The site on FlgN considered here poses a mixed chemical problem. Its helices expose leucines and a methionine among acidic side chains and a cluster of arginines, so a binder has to deal with greasy and charged surfaces side by side.

The FlgN sequence: MKSQENHSVRLEEFLAWVKECEEQYRTASEAVALEDRRLQDLLHEMEFAATSKERSRVATKLSRSRKLRREQKDIMKRNEQVVEFFREQPARAILKRMNQLVGRQKTEEQYLDGKRTYKPRVEGGGNGKGA

The starting design, an 81-residue helical minibinder: MSRKELLEEAVEAFRRGGPDSYEEAARYLDEVAREVREKNLSREERRQLVRDARPLAKAAFRDDSDQAEAVFDVAERVLKQ

In silico complex, binder last:
């Protein structure tokens, strides 16, 4: 069976994609919060840095942290519309129903592919399926 | 104008927001940077500078605009003096 012919696979890929959007949004949101907390630590390090070399090293960390925070916030924005759409009803309920549909679709595909294939009346294996 | 007063002006300019407020904040910070460069700060004076600059550094760090990036760059130079 070619993967393009399995509708259950396509449905699973869509549901997985929505879940991936939600995971990327959540993970990026946590990373932004982490960098907000890191700022306090880095400013403390800057205050107590004893040498110009140490202060420059802390400054590099600050710059890197700000860049990382911006990158993570961009990831949040990239996923935000999809995440918010599926967070609320009726879209949330539709996702649940689609997951149930995957199960029914798999059952039907297994039935058709393996256990209830109609045998053709023509000898030599012609096409005799009742679909 | 003292370093503290310059930093307060920078914080106030940044807090106002708007098209020119970030440039104004950067100008006050450039003045702080010049004063710091021209005077040899003691270790304790430098520590106090970092403490006084924290509100502005926090605000500029969290603002994603290109204008806030310019303010953060200047603040970073002041902080590492």
């Amino acid at each position: 069976m070619k993967s393009q012919e399995n509708h259950s696979v396509r449905l699973e890929e869509f549901l997985a994609w929505v879940k991936e959007c939600e995971e990327q949004y959540r993970t990026a949101s946590e990373a932004v919060a982490l960098e907000d907390r890191r700022l306090q630590d880095l400013l403390h390090e800057m205050e107590f840095a004893a040498t110009s070399k140490e202060r420059s090293r802390v400054a590099t960390k600050l710059s890197r942290s700000r860049k990382l925070r911006r990158e993570q916030k961009d990831i949040m924005k990239r996923n935000e519309q999809v995440v918010e759409f599926f967070r609320e009803q009726p879209a949330r309920a539709i996702l649940k129903r689609m997951n149930q549909l995957v199960g029914r679709q798999k059952t039907e595909e297994q039935y058709l592919d393996g256990k209830r294939t109609y045998k053709p009346r023509v000898e030599g294996g012609g096409n005799g399926k009742g679909a | 104008m003292s370093r503290k007063e310059l930093l307060e002006e920078a914080v106030e300019a940044f807090r106002r927001g708007g098209p020119d407020s970030y440039e104004e904040a950067a100008r006050y910070l450039d003045e702080v940077a010049r004063e710091v460069r021209e005077k040899n700060l003691s270790r304790e004076e430098r520590r106090q500078l970092v403490r006084d600059a924290r509100p502005l550094a926090k605000a500029a760090f969290r603002d994603d605009s290109d204008q806030a990036e310019a303010v953060f760059d200047v603040a970073e130079r002041v902080l590492k003096q």

Every structure and binding change below was computed, and none was measured in the lab. Each trial made substitutions in the current lead, which at first was the starting design.

## Trial 1: K58W/F61M

On the binder's third helix, K58 lay against target L39, while F61 touched target E35, L39, S65, R66 and R69. With K58W/F61M, predicted binding stayed put, and the lead was unchanged. W58 added target D36, and M61 kept all of phenylalanine's partners except E35, which may explain the tolerance.

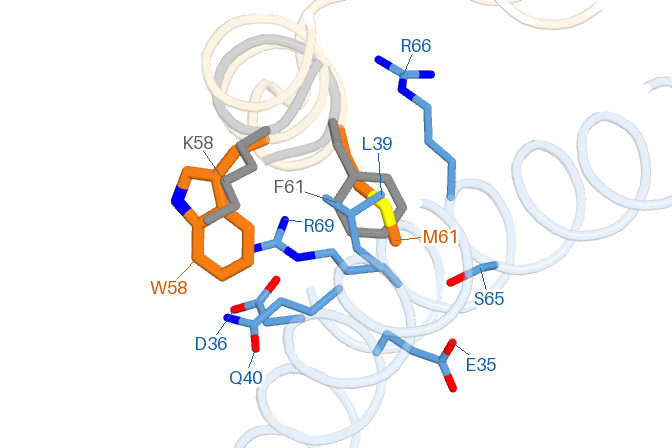
K58W/F61M near target E35, D36, L39, S65, R66 and R69, with old side chains gray, new ones orange and target residues blue. Throughout, dashed lines are the polar contacts of just the one model drawn; the text counts only contacts that most of the models share.

## Trial 2: E9K

E9, on the binder's first helix, had no consistent contact with FlgN. For E9K, predicted binding was higher, and the variant became the current lead. K9 made no lasting contact either, so the contacts do not explain the gain.

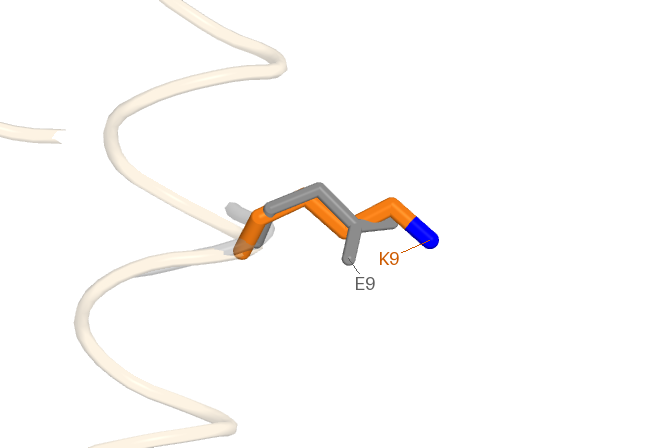
E9K, with no target residue close enough to draw.

## Trial 3: R54Y/F61Q

Binder R54, in helix 3, rested on target L43, and F61 spanned the patch around target L39 and R66. R54Y/F61Q sharply reduced modelled binding and was dropped. Y54 hydrogen-bonded to target E47 and the L43 backbone, but Q61 lost target E35, S65 and R66, and binder R62 lost its salt bridge. Trading a ring for a polar amide may have been costly, though neither substitution was tested alone.

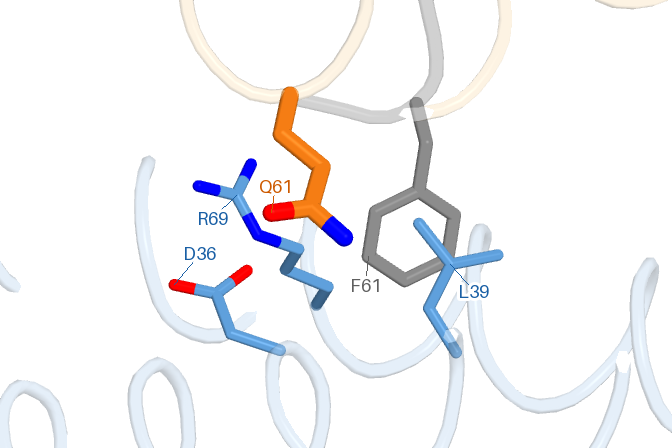
F61Q near target D36, L39 and R69, with the old binder laid onto the new pose.

## Trial 4: R47Y

Binder R47, early in helix 3, touched target F48 and formed a salt bridge with target E47. With R47Y, predicted binding fell steeply, so arginine stayed. The variant could not be placed reliably on FlgN. Lost charge pairing or an ill-fitting ring are possible causes.

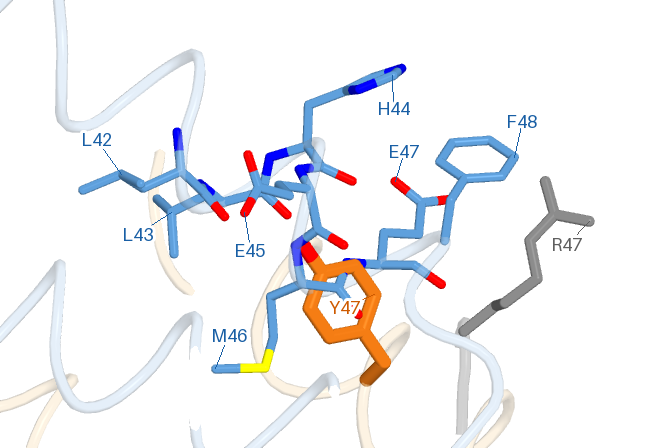
R47Y laid onto the earlier design's pose, near target L43, H44, E47 and F48.

## Trial 5: F72M

F72, on binder helix 4, sat against target L62 and R66. For F72M, computed binding was far lower, and the lead kept phenylalanine. The binder adopted a different pose in which M72 had no stable partner, suggesting that the broad, rigid ring had helped seat this helix.

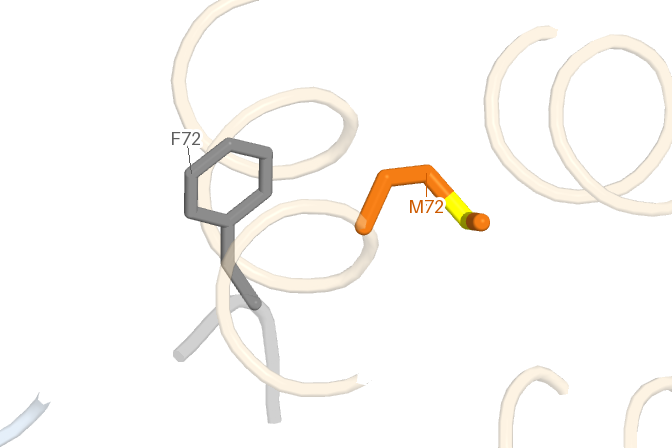
F72M, with the old binder laid onto the new pose and no target residue near enough to draw.

## Trial 6: R62L

At the end of helix 3, binder R62 paired with target D36 but also lay against the like-charged target R69. R62L did not appreciably alter predicted binding and was not kept. The leucine met target L39 and retained a backbone hydrogen bond to R69. Nonpolar contact and less repulsion may have offset the lost salt bridge.

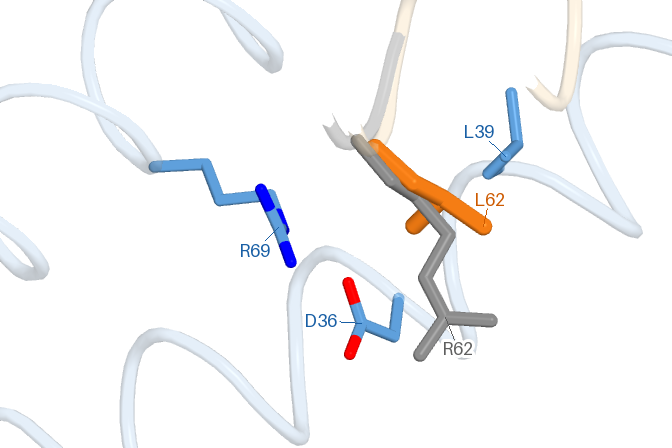
R62L beside target D36, L39 and R69.

## Trial 7: R54L/F61V

Binder R54 covered target L43, while F61 reached from target E35 and L39 across to S65, R66 and R69. With R54L/F61V, modelled binding went far down, and the pair was discarded. L54 touched target L43 and E47, but V61 packed only against target L39, and binder R46 and R47 lost packing too. Valine was plausibly too short, although R54L may share the blame.

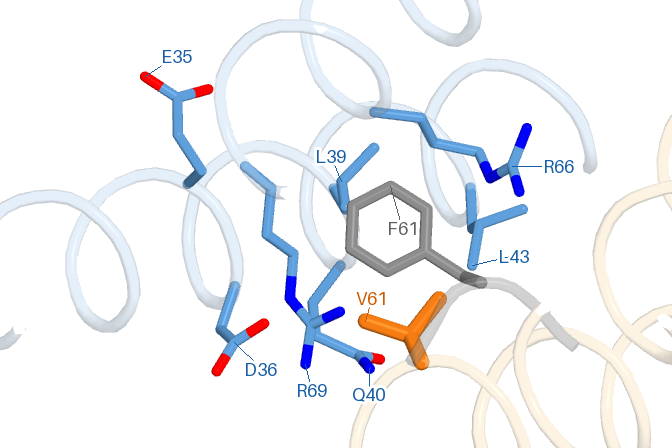
F61V among target E35, L39, R66 and R69.

## Trial 8: K58L/Q81W

In the current lead, K58 lay along target L39 and L43, and the terminal Q81 made a backbone hydrogen bond to target R55. For K58L/Q81W, predicted binding was lower, so neither was kept. L58 touched only L39, while W81 preserved the backbone bond without adding contacts. Either reduced packing or an unpartnered tryptophan could have been responsible.

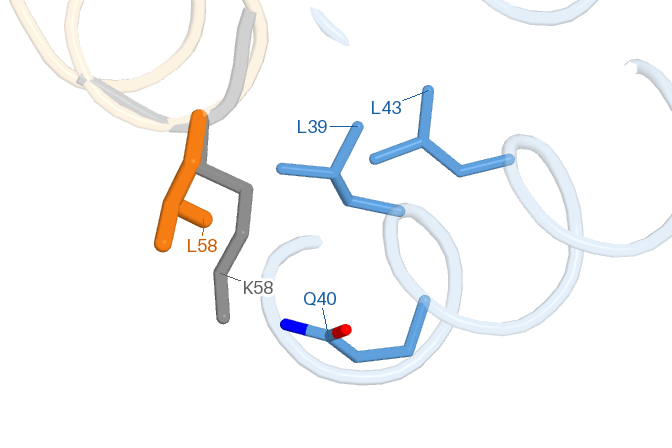
K58L near target L39, Q40 and L43.

## Trial 9: Q48E/K80R

Binder Q48, in helix 3, had no regular partner, and K80, in helix 4, touched target A59. Q48E/K80R left computed binding about the same, and the lead stood. E48 stayed out of the interface, while R80 kept A59 and hydrogen-bonded to target S56. Such a bond may gain little over one with water.

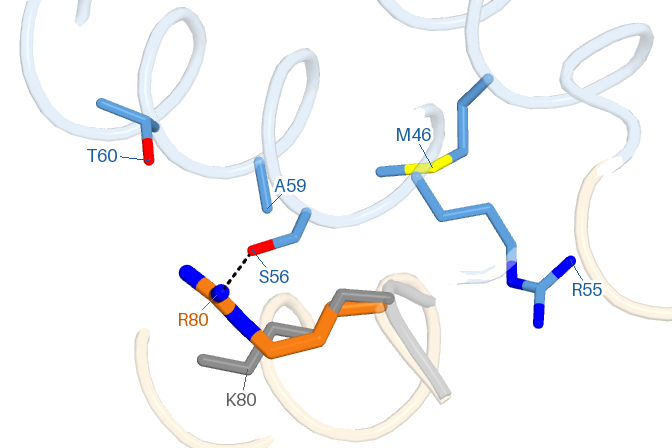
K80R near target R55, S56 and A59.

## Trial 10: A68K

A68, on binder helix 4, only grazed target R66. With A68K, predicted binding dropped heavily, and alanine remained. No trustworthy pose emerged, but a long, positive side chain could have crowded and repelled R66, an arginine that several binder residues engaged.

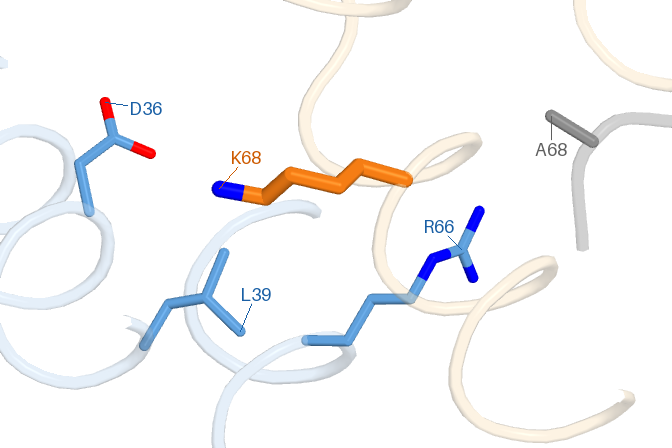
A68K laid onto the earlier design's pose, near target D36, L39 and R66.

## Trial 11: R62D

Binder R62 still bridged to target D36 and leaned on target R69. For R62D, modelled binding was lower, and the variant was set aside. D62 gained a salt bridge with R69 but put negative charge beside D36. Since leucine had been tolerated, that repulsion or lost packing seems a likelier cause than the broken D36 pairing.

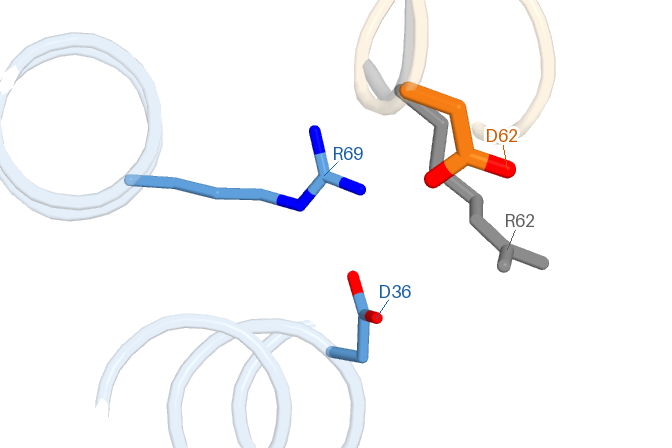
R62D with target D36 and R69.

## Trial 12: K58E/F61Y

Binder K58 contacted target L39 and L43, next to the patch covered by F61. K58E/F61Y boosted predicted binding and joined E9K in the current lead. E58 kept both leucine contacts and hydrogen-bonded to target Q40. Y61 retained most of the ring's packing and added hydrogen bonds to target S65, to the target E35 backbone and, through its own backbone, to target R66. Adding polar bonds while preserving packing probably helped, but the credit cannot be divided between the substitutions.

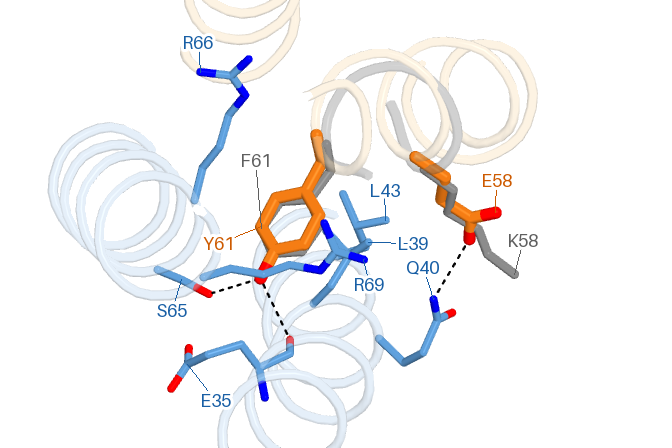
K58E/F61Y among target E35, L39, Q40, S65, R66 and R69.

## Trial 13: Y61H

Binder Y61 now linked target E35 and S65 through its hydroxyl. With Y61H, computed binding went down sharply, so tyrosine stayed. H61 touched target L39, S65 and R66, but lost the hydrogen bonds and the packing against target R69. The smaller, more polar ring apparently could not span the site.

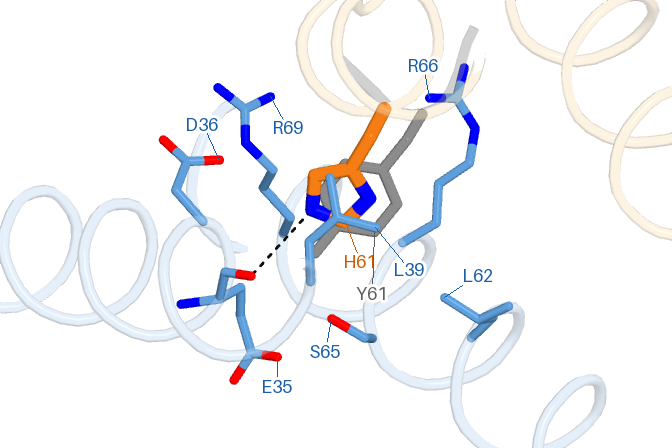
Y61H near target E35, L39, S65, R66 and R69.

## Trial 14: E31A

E31, on binder helix 2, had no persistent contact with FlgN. For E31A, predicted binding was steady, and the substitution was not carried forward. Alanine found no partner either, consistent with a position outside the interface.

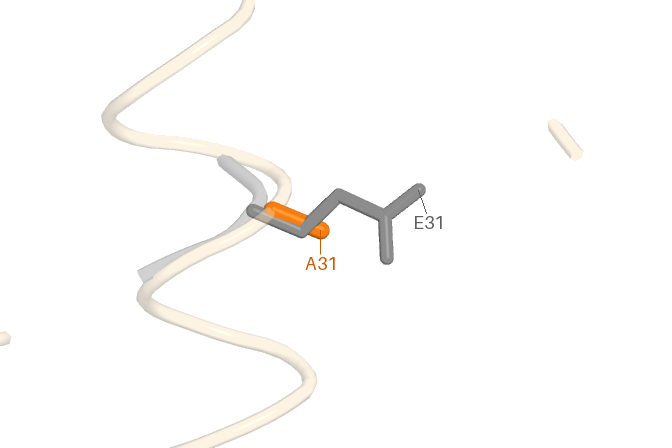
E31A, with no target residue within drawing range.

## Trial 15: V50A

Binder V50, in helix 3, nestled against target M46 and E47. V50A made little difference to modelled binding, and valine was retained. The alanine still reached E47 but not M46, so that contact appeared dispensable.

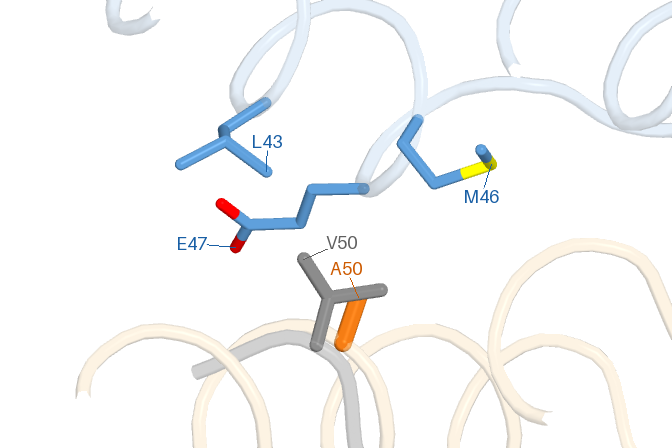
V50A beside target L43, M46 and E47.

## Trial 16: Y61M

Binder Y61 combined hydrogen bonds with packing against target L39, S65, R66 and R69. With Y61M, predicted binding went down, leaving the lead intact. M61 touched L39, R66 and R69 but formed no hydrogen bonds. Methionine seemed to replace much of a ring's packing, as in trial 1, without replacing tyrosine's hydroxyl.

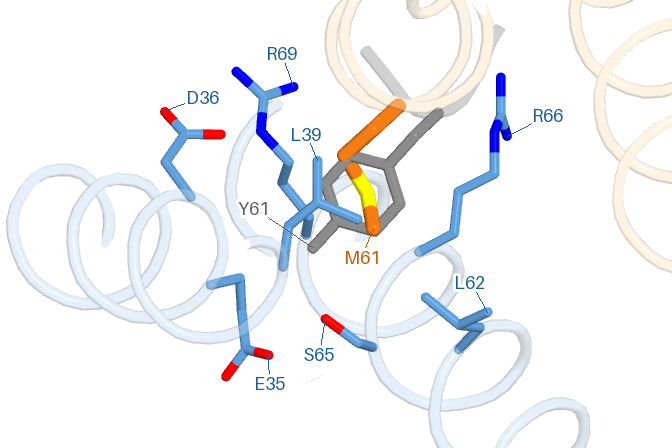
Y61M among target E35, L39, S65, R66 and R69.

## Trial 17: D63Q

D63, in the loop between binder helices 3 and 4, hydrogen-bonded to target R66 through its backbone. For D63Q, computed binding held level, and the lead did not change. Q63 made the same bond, which presumably depended little on the side chain.

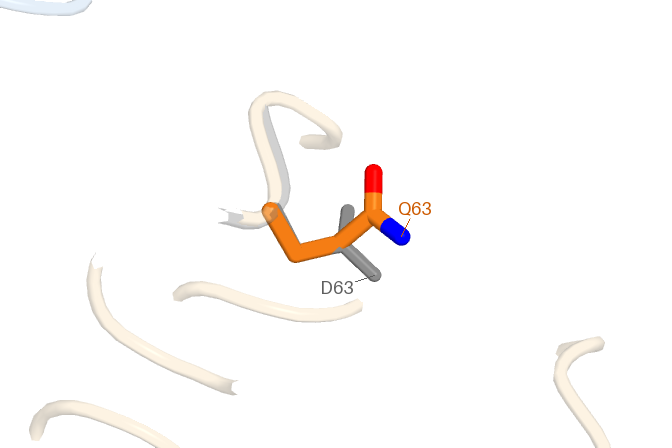
D63Q, with no target residue near enough to show.

## Trial 18: E76L

E76, on binder helix 4, rested against target A59. E76L raised predicted binding and entered the current lead. L76 touched target A59, L62 and S63, while the binder's loop gained contacts with target R66 and R70. Leucine likely suited this largely nonpolar patch better than a carboxylate, which is costly to shield from water.

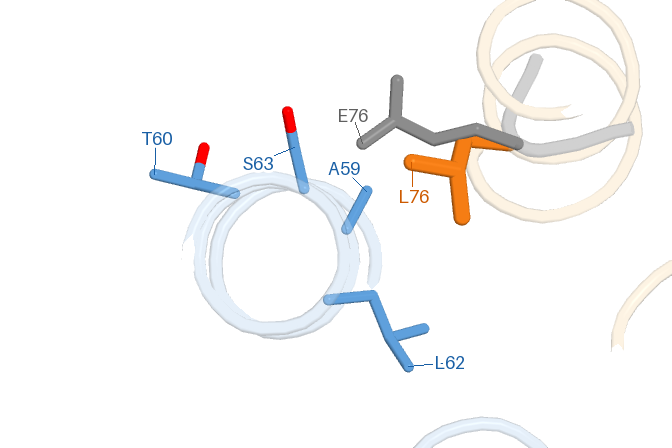
E76L against target A59, T60, L62 and S63.

## Trial 19: E58W/D66F

Binder E58 touched target L39 and hydrogen-bonded to target Q40, while D66, in helix 4, formed a salt bridge with target R70. With E58W/D66F, modelled binding declined, and the pair was dropped. W58 lay against target D36, L39 and Q40, and F66 against R70. Aromatic packing apparently did not repay the lost polar interactions, though the two effects were not separated.

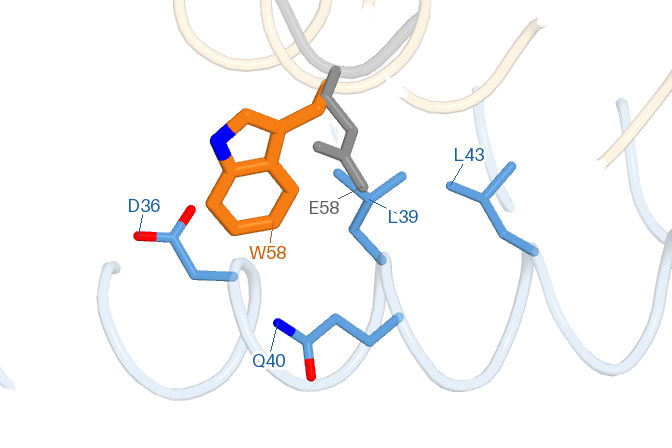
E58W near target D36, L39, Q40 and L43.

## The final design and what FlgN favors

The best design came from trial 18 and carried E9K/K58E/F61Y/E76L. Its predicted binding was far better than the start's, and its interface was modelled with confidence.

Its sequence: MSRKELLEKAVEAFRRGGPDSYEEAARYLDEVAREVREKNLSREERRQLVRDARPLAEAAYRDDSDQAEAVFDVALRVLKQ

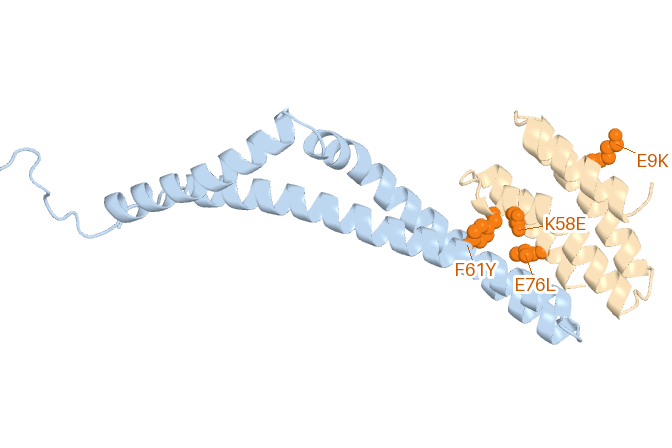
The final complex, with the target pale blue, the binder pale orange and side chains that differ from the start as orange spheres.

The predictions favored an interface carried by binder helices 3 and 4 and their connecting loop. At position 61 they preferred tyrosine, which covered target L39 and two arginines while hydrogen-bonding, accompanied by glutamate at 58 facing target Q40. On helix 4 they favored phenylalanine at 72 and leucine at 76 around target L62, with a small alanine at 68 beside target R66. They also preferred arginine at 47, opposite target E47 and F48, and lysine at 9, for no visible reason.

The computed results argued against histidine or methionine in place of binder Y61, methionine at 72, tyrosine at 47, lysine at 68 and aspartate at 62. Valine or glutamine at 61 and phenylalanine at 66 also looked unfavorable, but only in paired substitutions. Binder positions 31, 50 and 63 tolerated the changes tried. Overall, the predictions favored covering FlgN's nonpolar patches while keeping partners for the polar groups around them.